Engineer: The target is a bacterial DUF4145 domain-containing protein, or possibly one domain of it: MNTQPSPNFAFLAYHDARLVALATQAEEHFARDPAVTLFKLRQFGEVLAKRAAAKVALFVDPDEKQQFLIDRLFDRGAIGATQKQLFHDLRRVGNAAVHEDRGDHAEALHQLRMARELAVWFQRKVDSDYFEEG

The starting design is an 87-residue minibinder: SVREELEDILENLKEANETGGKFLLLQAAHIVVESDEEEDKELAKKYLKIVIKRIAKKFGLSEDELRERAREALEMFAKEKAERERQ

A model of the two together, with the target as the first chain:
Amino acid sequence: MNTQPSPNFAFLAYHDARLVALATQAEEHFARDPAVTLFKLRQFGEVLAKRAAAKVALFVDPDEKQQFLIDRLFDRGAIGATQKQLFHDLRRVGNAAVHEDRGDHAEALHQLRMARELAVWFQRKVDSDYFEEG
Amino acid sequence: SVREELEDILENLKEANETGGKFLLLQAAHIVVESDEEEDKELAKKYLKIVIKRIAKKFGLSEDELRERAREALEMFAKEKAERERQ
Repeated sequence: MNTQPSPNFAFLAYHDARLVALATQAEEHFARDPAVTLFKLRQFGEVLAKRAAAKVALFVDPDEKQQFLIDRLFDRGAIGATQKQLFHDLRRVGNAAVHEDRGDHAEALHQLRMARELAVWFQRKVDSDYFEEG
Repeated sequence: SVREELEDILENLKEANETGGKFLLLQAAHIVVESDEEEDKELAKKYLKIVIKRIAKKFGLSEDELRERAREALEMFAKEKAERERQ
């Protein structure tokens, strides 16, 4: 088993080691098994949304569905419209793979890019909160 | 419920392409690992076997290969759950 963290996501280690582990596994499986990549990226979105909720002290019921959490984060102003769409894209990766006939390497690469955009957004959000202006 | 999630997996498999089918196999394996009640675990194991057979038939894939994929997925998810519960 490969234990080296992804250089694309390693900066998330300070926030949650699970995020790094999920993204690393998603990248490691990309060439041979995009279904695993997609599944890991769905899990990544779930964990990141909960971390974003924690940063703004938004209570998350353990049984709350991801769809409702994303919408609450948006309604609270914790994420913008771009992030809301990215989180929903990750939530729906199974729908694309199953219902829309798009579950291949191109889809997995697209979702890896979306997950990276969310990771970068989250890091910037944390840095911005340290120097909050308003 | 677990039964409803498993039935949705079988329904979704009707429309799935090969990668989608493998995603659904992972989904069933994840339910096996994450279910705390033994009744739910046994039900999920039963459905995982059905999913394997249907994927093999639908896409002309080896059942043995799909069982190995399922075993690897179960192991992967079990390690993740154990790590998560260790603080």

Where do they meet?

Analyst: Binder helix 2 lays Thr19, Phe23, Leu26, Gln27 and His30 across a largely hydrophobic patch around target Ala35, Val36, Leu38 and Phe39. Helix 4 adds packing and salt bridges, and helix 1 a hydrogen bond. All structures and binding outcomes here are computed predictions, not measurements.

Engineer: The first trial is Phe23→Glu. Does the binder become less sticky toward the target?

Analyst: Yes, it is predicted to be far less sticky. Phe23 nestles among target Leu38, Phe39, Arg42, Val93 and Gly94, whereas the variant has no reliable placement. Burying a carboxylate there probably costs more than nearby Arg42 can repay.

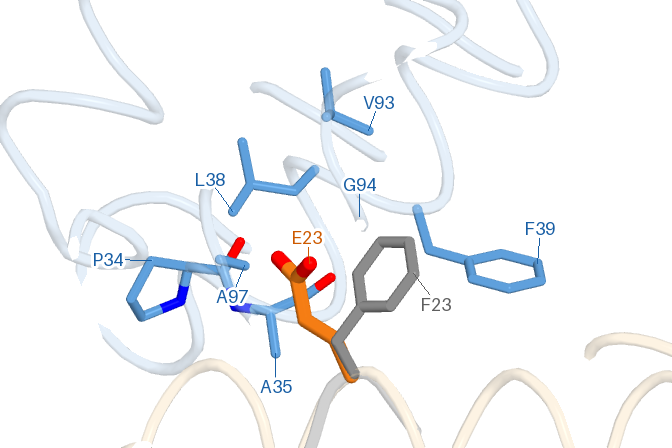
Phe23→Glu overlaid on the earlier pose, with the old side chain gray, the new one orange and target residues, including Leu38, Phe39 and Val93, blue. Only one of the repeated predictions is pictured each time, with dashes for its possible hydrogen bonds; a bond that most other predictions lack is treated as absent in the text.

Engineer: Where does Leu26→Trp stand relative to the baseline, our best design so far?

Analyst: Far behind in predicted binding. Leu26 fits against target Ala35, Val36 and Phe39, and with tryptophan the docking becomes uncertain. The indole is likely too bulky for that space.

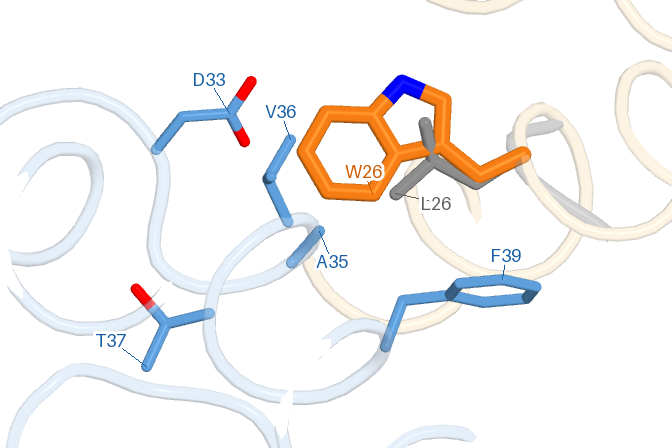
Leu26→Trp overlaid on the earlier pose, near target Ala35, Val36 and Phe39.

Engineer: Does His30→Phe strengthen binding?

Analyst: No, predicted binding gets much weaker. His30 rests on target Phe39, and although another phenyl ring might seem a natural partner, no convincing complex emerges. Histidine's smaller size or polarity may matter.

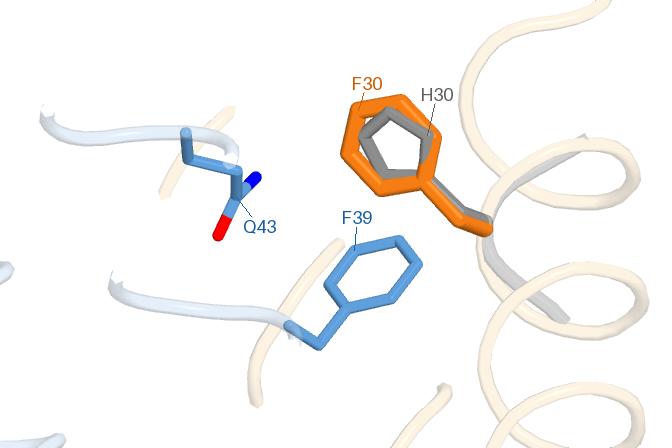
His30→Phe overlaid on the earlier pose, near target Phe39 and Gln43.

Engineer: Is Asn12→Phe, in helix 1, expected to enhance or reduce affinity?

Analyst: It is expected to reduce it sharply. Asn12 has no consistent target partner, yet the variant cannot be placed reliably. The contacts don't explain this.

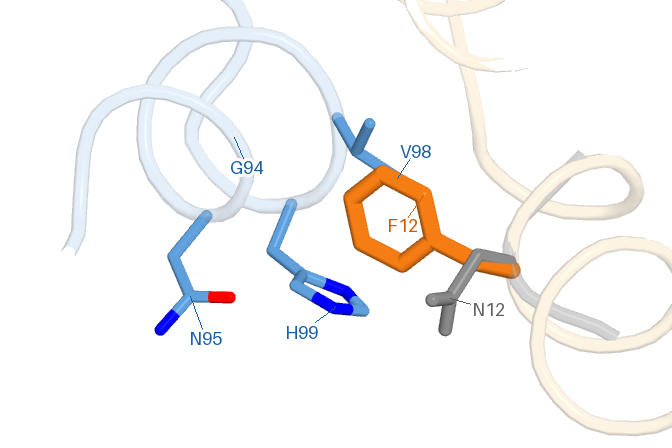
Asn12→Phe overlaid on the earlier pose, near target Asn95, Val98 and His99.

Engineer: With Arg69→Tyr, in helix 4, is the binder less sticky?

Analyst: Yes, much less, as modelled. Arg69 forms a salt bridge with target Asp33. The variant finds no dependable orientation, plausibly because neutral tyrosine cannot replace that charge pairing.

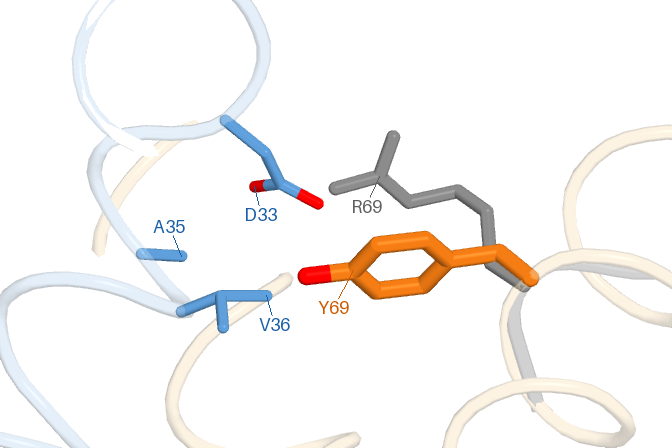
Arg69→Tyr overlaid on the earlier pose, near target Asp33 and Val36.

Engineer: How does Asn17→Tyr compare with the baseline?

Analyst: Its computed binding falls far behind. Asn17, in the loop before helix 2, only grazes target Ala97, and tyrosine leaves the binding mode unresolved. A large ring might crowd or reshape the loop.

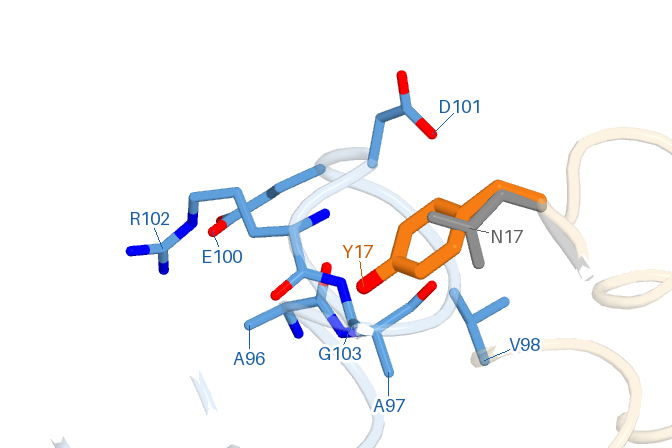
Asn17→Tyr overlaid on the earlier pose, near target Ala96, Ala97 and Asp101.

Engineer: Does Leu24→Arg/His30→Phe, both in helix 2, make binding stronger?

Analyst: No, it is predicted to be much weaker. Leu24 has no regular target contact, His30 leans on target Phe39, and the double variant docks unconvincingly. His30→Phe already does comparable harm alone, so this says little about the arginine.

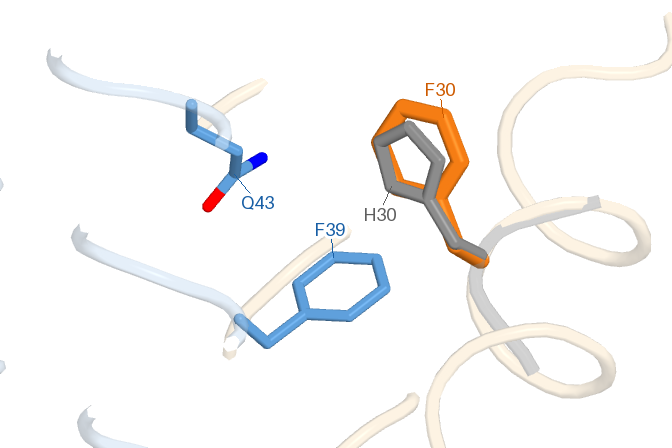
His30→Phe from the double variant, overlaid on the earlier pose near target Phe39 and Gln43.

Engineer: Should Glu15→Leu, in helix 1, raise or lower affinity?

Analyst: Neither: expected affinity is about the same. Glu15's hydrogen bond to target His99 gives way to a light touch of leucine on Ala97, and the binder shifts. That bond seems dispensable. The starting design remains the baseline.

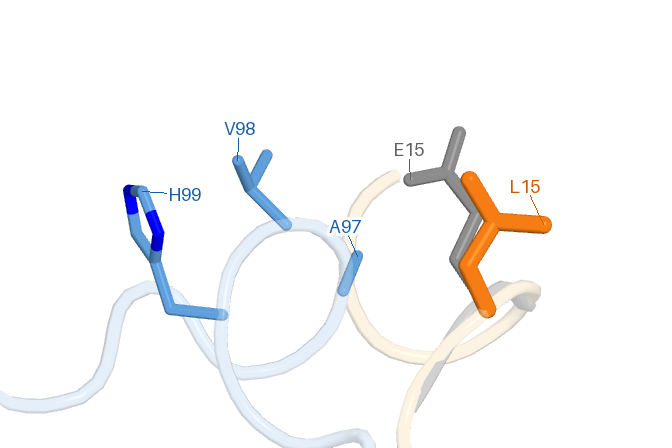
Glu15→Leu near target Ala97, Val98 and His99.

Engineer: Does Gln27→Glu make the binder less sticky?

Analyst: Yes, far less in the prediction. Gln27 lies against target Phe39, while the glutamate variant has no trustworthy placement. The shapes are nearly identical, so negative charge beside the aromatic ring is the likely problem.

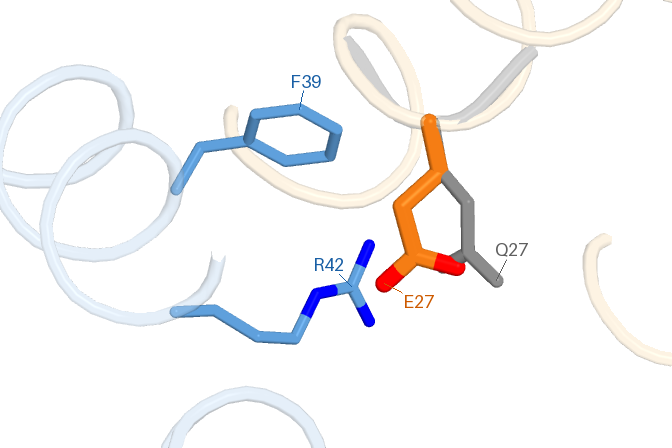
Gln27→Glu overlaid on the earlier pose, near target Phe39 and Arg42.

Engineer: Where does the loop substitution Ala16→Ser stand?

Analyst: Ahead in predicted binding, so it becomes the baseline. Ala16 just brushes target Val98, and serine has no lasting target contact, so the contacts don't explain the gain. A small polar residue may simply suit this loop.

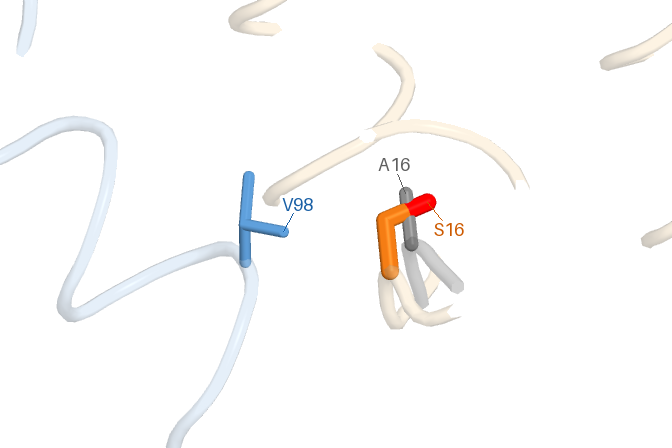
Ala16→Ser near target Val98.

Engineer: On that baseline, does Arg69→Lys strengthen binding?

Analyst: No, modelled binding weakens greatly. Lysine keeps the charge that pairs with target Asp33, yet the complex becomes uncertain. Taken with the tyrosine trial, this suggests that arginine's reach or its forked hydrogen-bonding group matters.

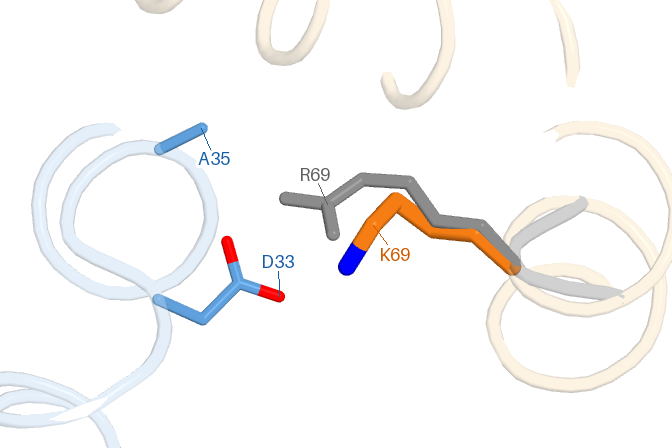
Arg69→Lys overlaid on the earlier pose, near target Asp33 and Ala35.

Engineer: Is Leu26→Phe expected to be affinity-enhancing or affinity-reducing?

Analyst: Expected to be strongly reducing. Leucine's fit against target Ala35, Val36 and Phe39 is replaced by no clear arrangement. As with tryptophan, a rigid aromatic ring apparently has an unsuitable shape, however hydrophobic it is.

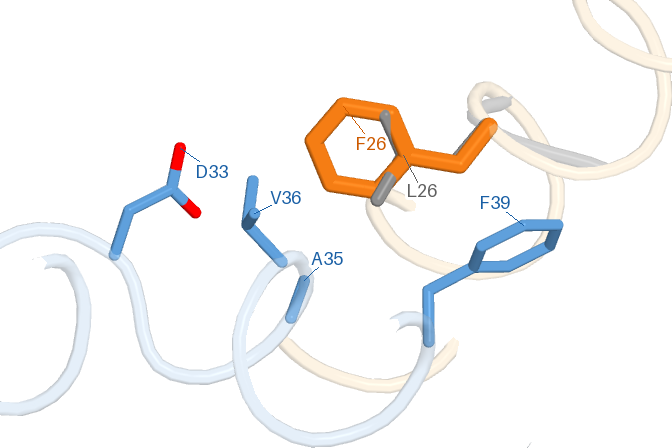
Leu26→Phe overlaid on the earlier pose, near target Ala35, Val36 and Phe39.

Engineer: With Glu15→Asp/Phe23→Leu, does the binder become less sticky?

Analyst: No, it is predicted to be stickier, and both substitutions join the baseline. Glu15, which by now only skims target Val98, becomes an aspartate whose backbone hydrogen-bonds to that of target Ala96. Leu23 keeps target Leu38, Phe39 and Val93 but gives up Arg42 and Gly94.

The binder also shifts. Its Asp8 gains a salt bridge to target Lys65, and its Asn17 settles against target Gly94 with a bond between their backbones, while its Thr19 leaves target Ala35. Shorter side chains may let the loop seat closer, but neither substitution can be credited alone.

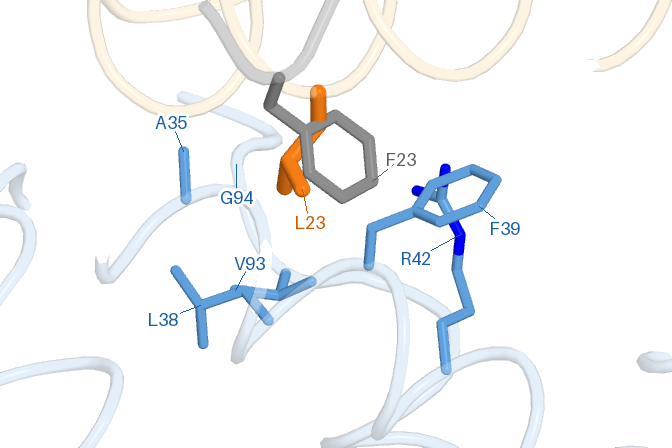
Phe23→Leu near target Leu38, Phe39, Arg42 and Val93.

Engineer: Where does Leu23→Phe/Gln27→Leu stand against that baseline?

Analyst: Behind it in predicted binding. Phe23 adds target Gly94 to leucine's contacts, and Leu27 meets target Phe39, whereas Gln27 in this baseline hydrogen-bonds to target Arg42. The binder moves, losing the backbone bonds of Asp15 and Asn17, and its Glu5 replaces Asp8 opposite target Lys65. New contacts from Asn17 to target Asp104 and Thr19 to target Pro34 apparently don't compensate. Either substitution could be responsible.

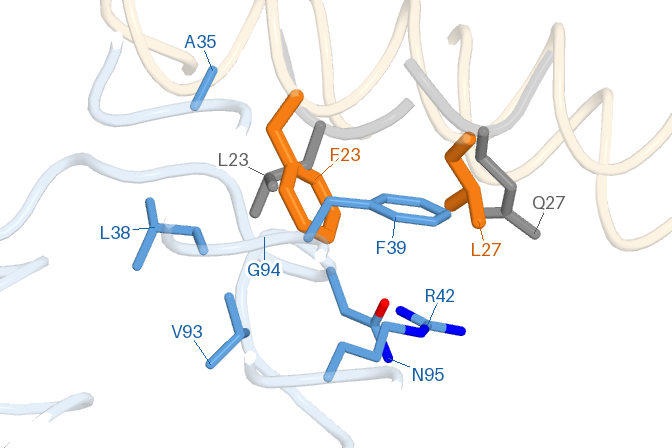
Leu23→Phe/Gln27→Leu near target Phe39, Arg42, Val93 and Gly94.

Engineer: Does Leu26→Gln/Met76→Leu strengthen binding?

Analyst: No, computed binding is far weaker. Leu26 covers target Ala35, Val36 and Phe39, while Met76, in helix 4, now touches target His29 and Val36. The variant has no credible docking. A polar amide on the hydrophobic patch is a plausible cause, but losing methionine's flexible reach could also contribute.

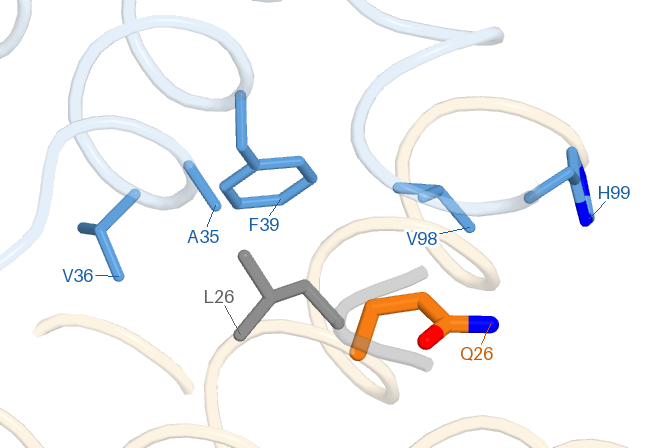
Leu26→Gln with target Ala35, Val36 and Phe39.

Engineer: Should Leu24→Arg alone enhance or reduce affinity?

Analyst: It is expected to enhance it, and it is carried forward. Leucine has no stable target partner, while arginine sits near target Arg42, a like charge that would ordinarily repel it. Binder Gln27 meanwhile trades its hydrogen bond to Arg42 for contact with Phe39. These contacts offer no clear explanation, though replacing a possibly exposed leucine may help.

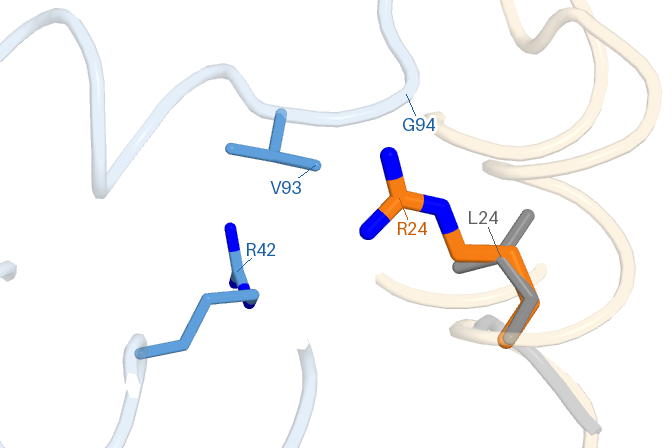
Leu24→Arg near target Arg42, Val93 and Gly94.

Engineer: Is the binder less sticky with Glu4→Ser/Lys22→Gly?

Analyst: Yes, it is predicted to be much less sticky. Glu4, in helix 1, has no persistent contact, but Lys22, in helix 2, lies against target Ala35 and forms a salt bridge with Asp104. The variant's placement is doubtful. Glycine removes that side chain and may loosen the helix, though the trial doesn't separate the substitutions.

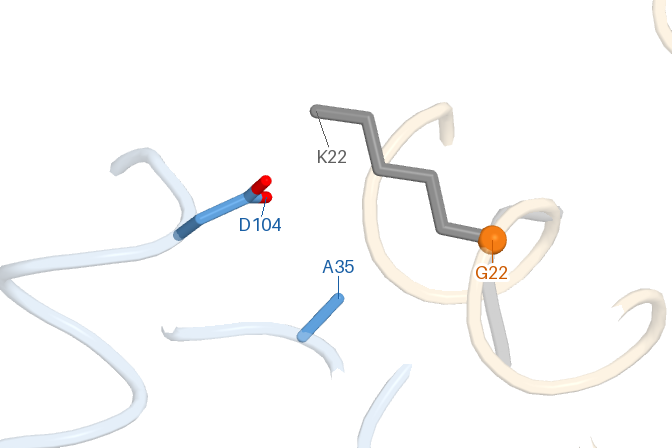
Lys22→Gly overlaid on the earlier pose, near target Ala35 and Asp104.

Engineer: Where does Gln27→Asn stand relative to the baseline?

Analyst: Far behind in modelled binding. The shorter amide hydrogen-bonds to target Arg42 instead of resting on Phe39. Binder Asp15 and Asn17 also lose their backbone bonds to target Ala96 and Gly94. Since glutamine also bonds to Arg42 in an earlier baseline, the lost length and loop contacts are likelier causes than that bond.

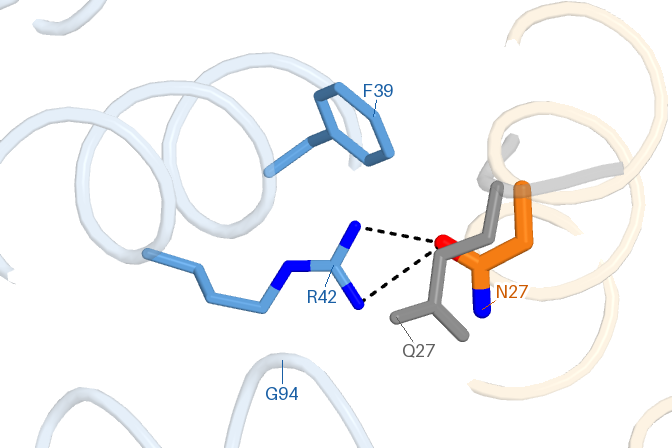
Gln27→Asn near target Phe39, Arg42 and Gly94.

Engineer: Which design is best overall?

Analyst: The one carrying Glu15→Asp/Ala16→Ser/Phe23→Leu/Leu24→Arg. It is predicted to bind far better than the start, with a confidently modelled interface: SVREELEDILENLKDSNETGGKLRLLQAAHIVVESDEEEDKELAKKYLKIVIKRIAKKFGLSEDELRERAREALEMFAKEKAERERQ

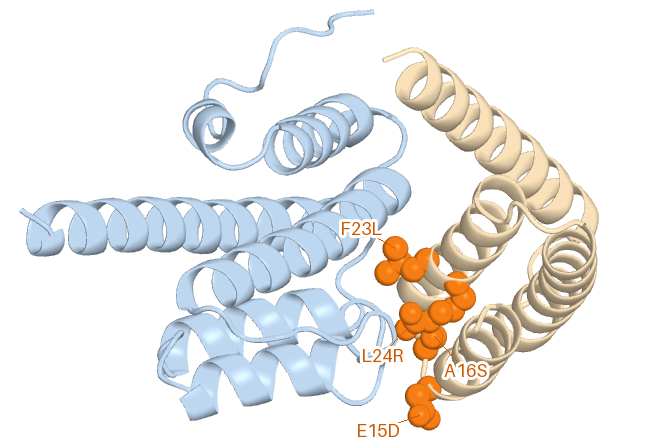
The final complex, with the target pale blue, the binder pale orange and side chains that differ from the start as orange spheres.

Engineer: What does this target want from a binder?

Analyst: The predictions favor closely fitted packing around target Phe39, supplied by binder Leu23, Leu26, Gln27, His30 and Phe77, with Met76 on target His29 and Val36. Position 23 suits a hydrophobic side chain, 26 a leucine, 27 a neutral amide of glutamine's length, and 30 histidine over phenylalanine.

Around that core, they favor arginine at 69, opposite target Asp33. Binder Asp8, Lys22 and Glu80 pair with target Lys65, Asp104 and Lys40, although no trial isolates them. The favored design also has backbone bonds from Asp15 and Asn17, serine at 16 and arginine at 24.

The predictions argue against glutamate at 23 or 27, asparagine at 27, lysine or tyrosine at 69, and bulky aromatic rings at 12, 17 or 26. Even on this hydrophobic patch, fit appears to count for more than added bulk.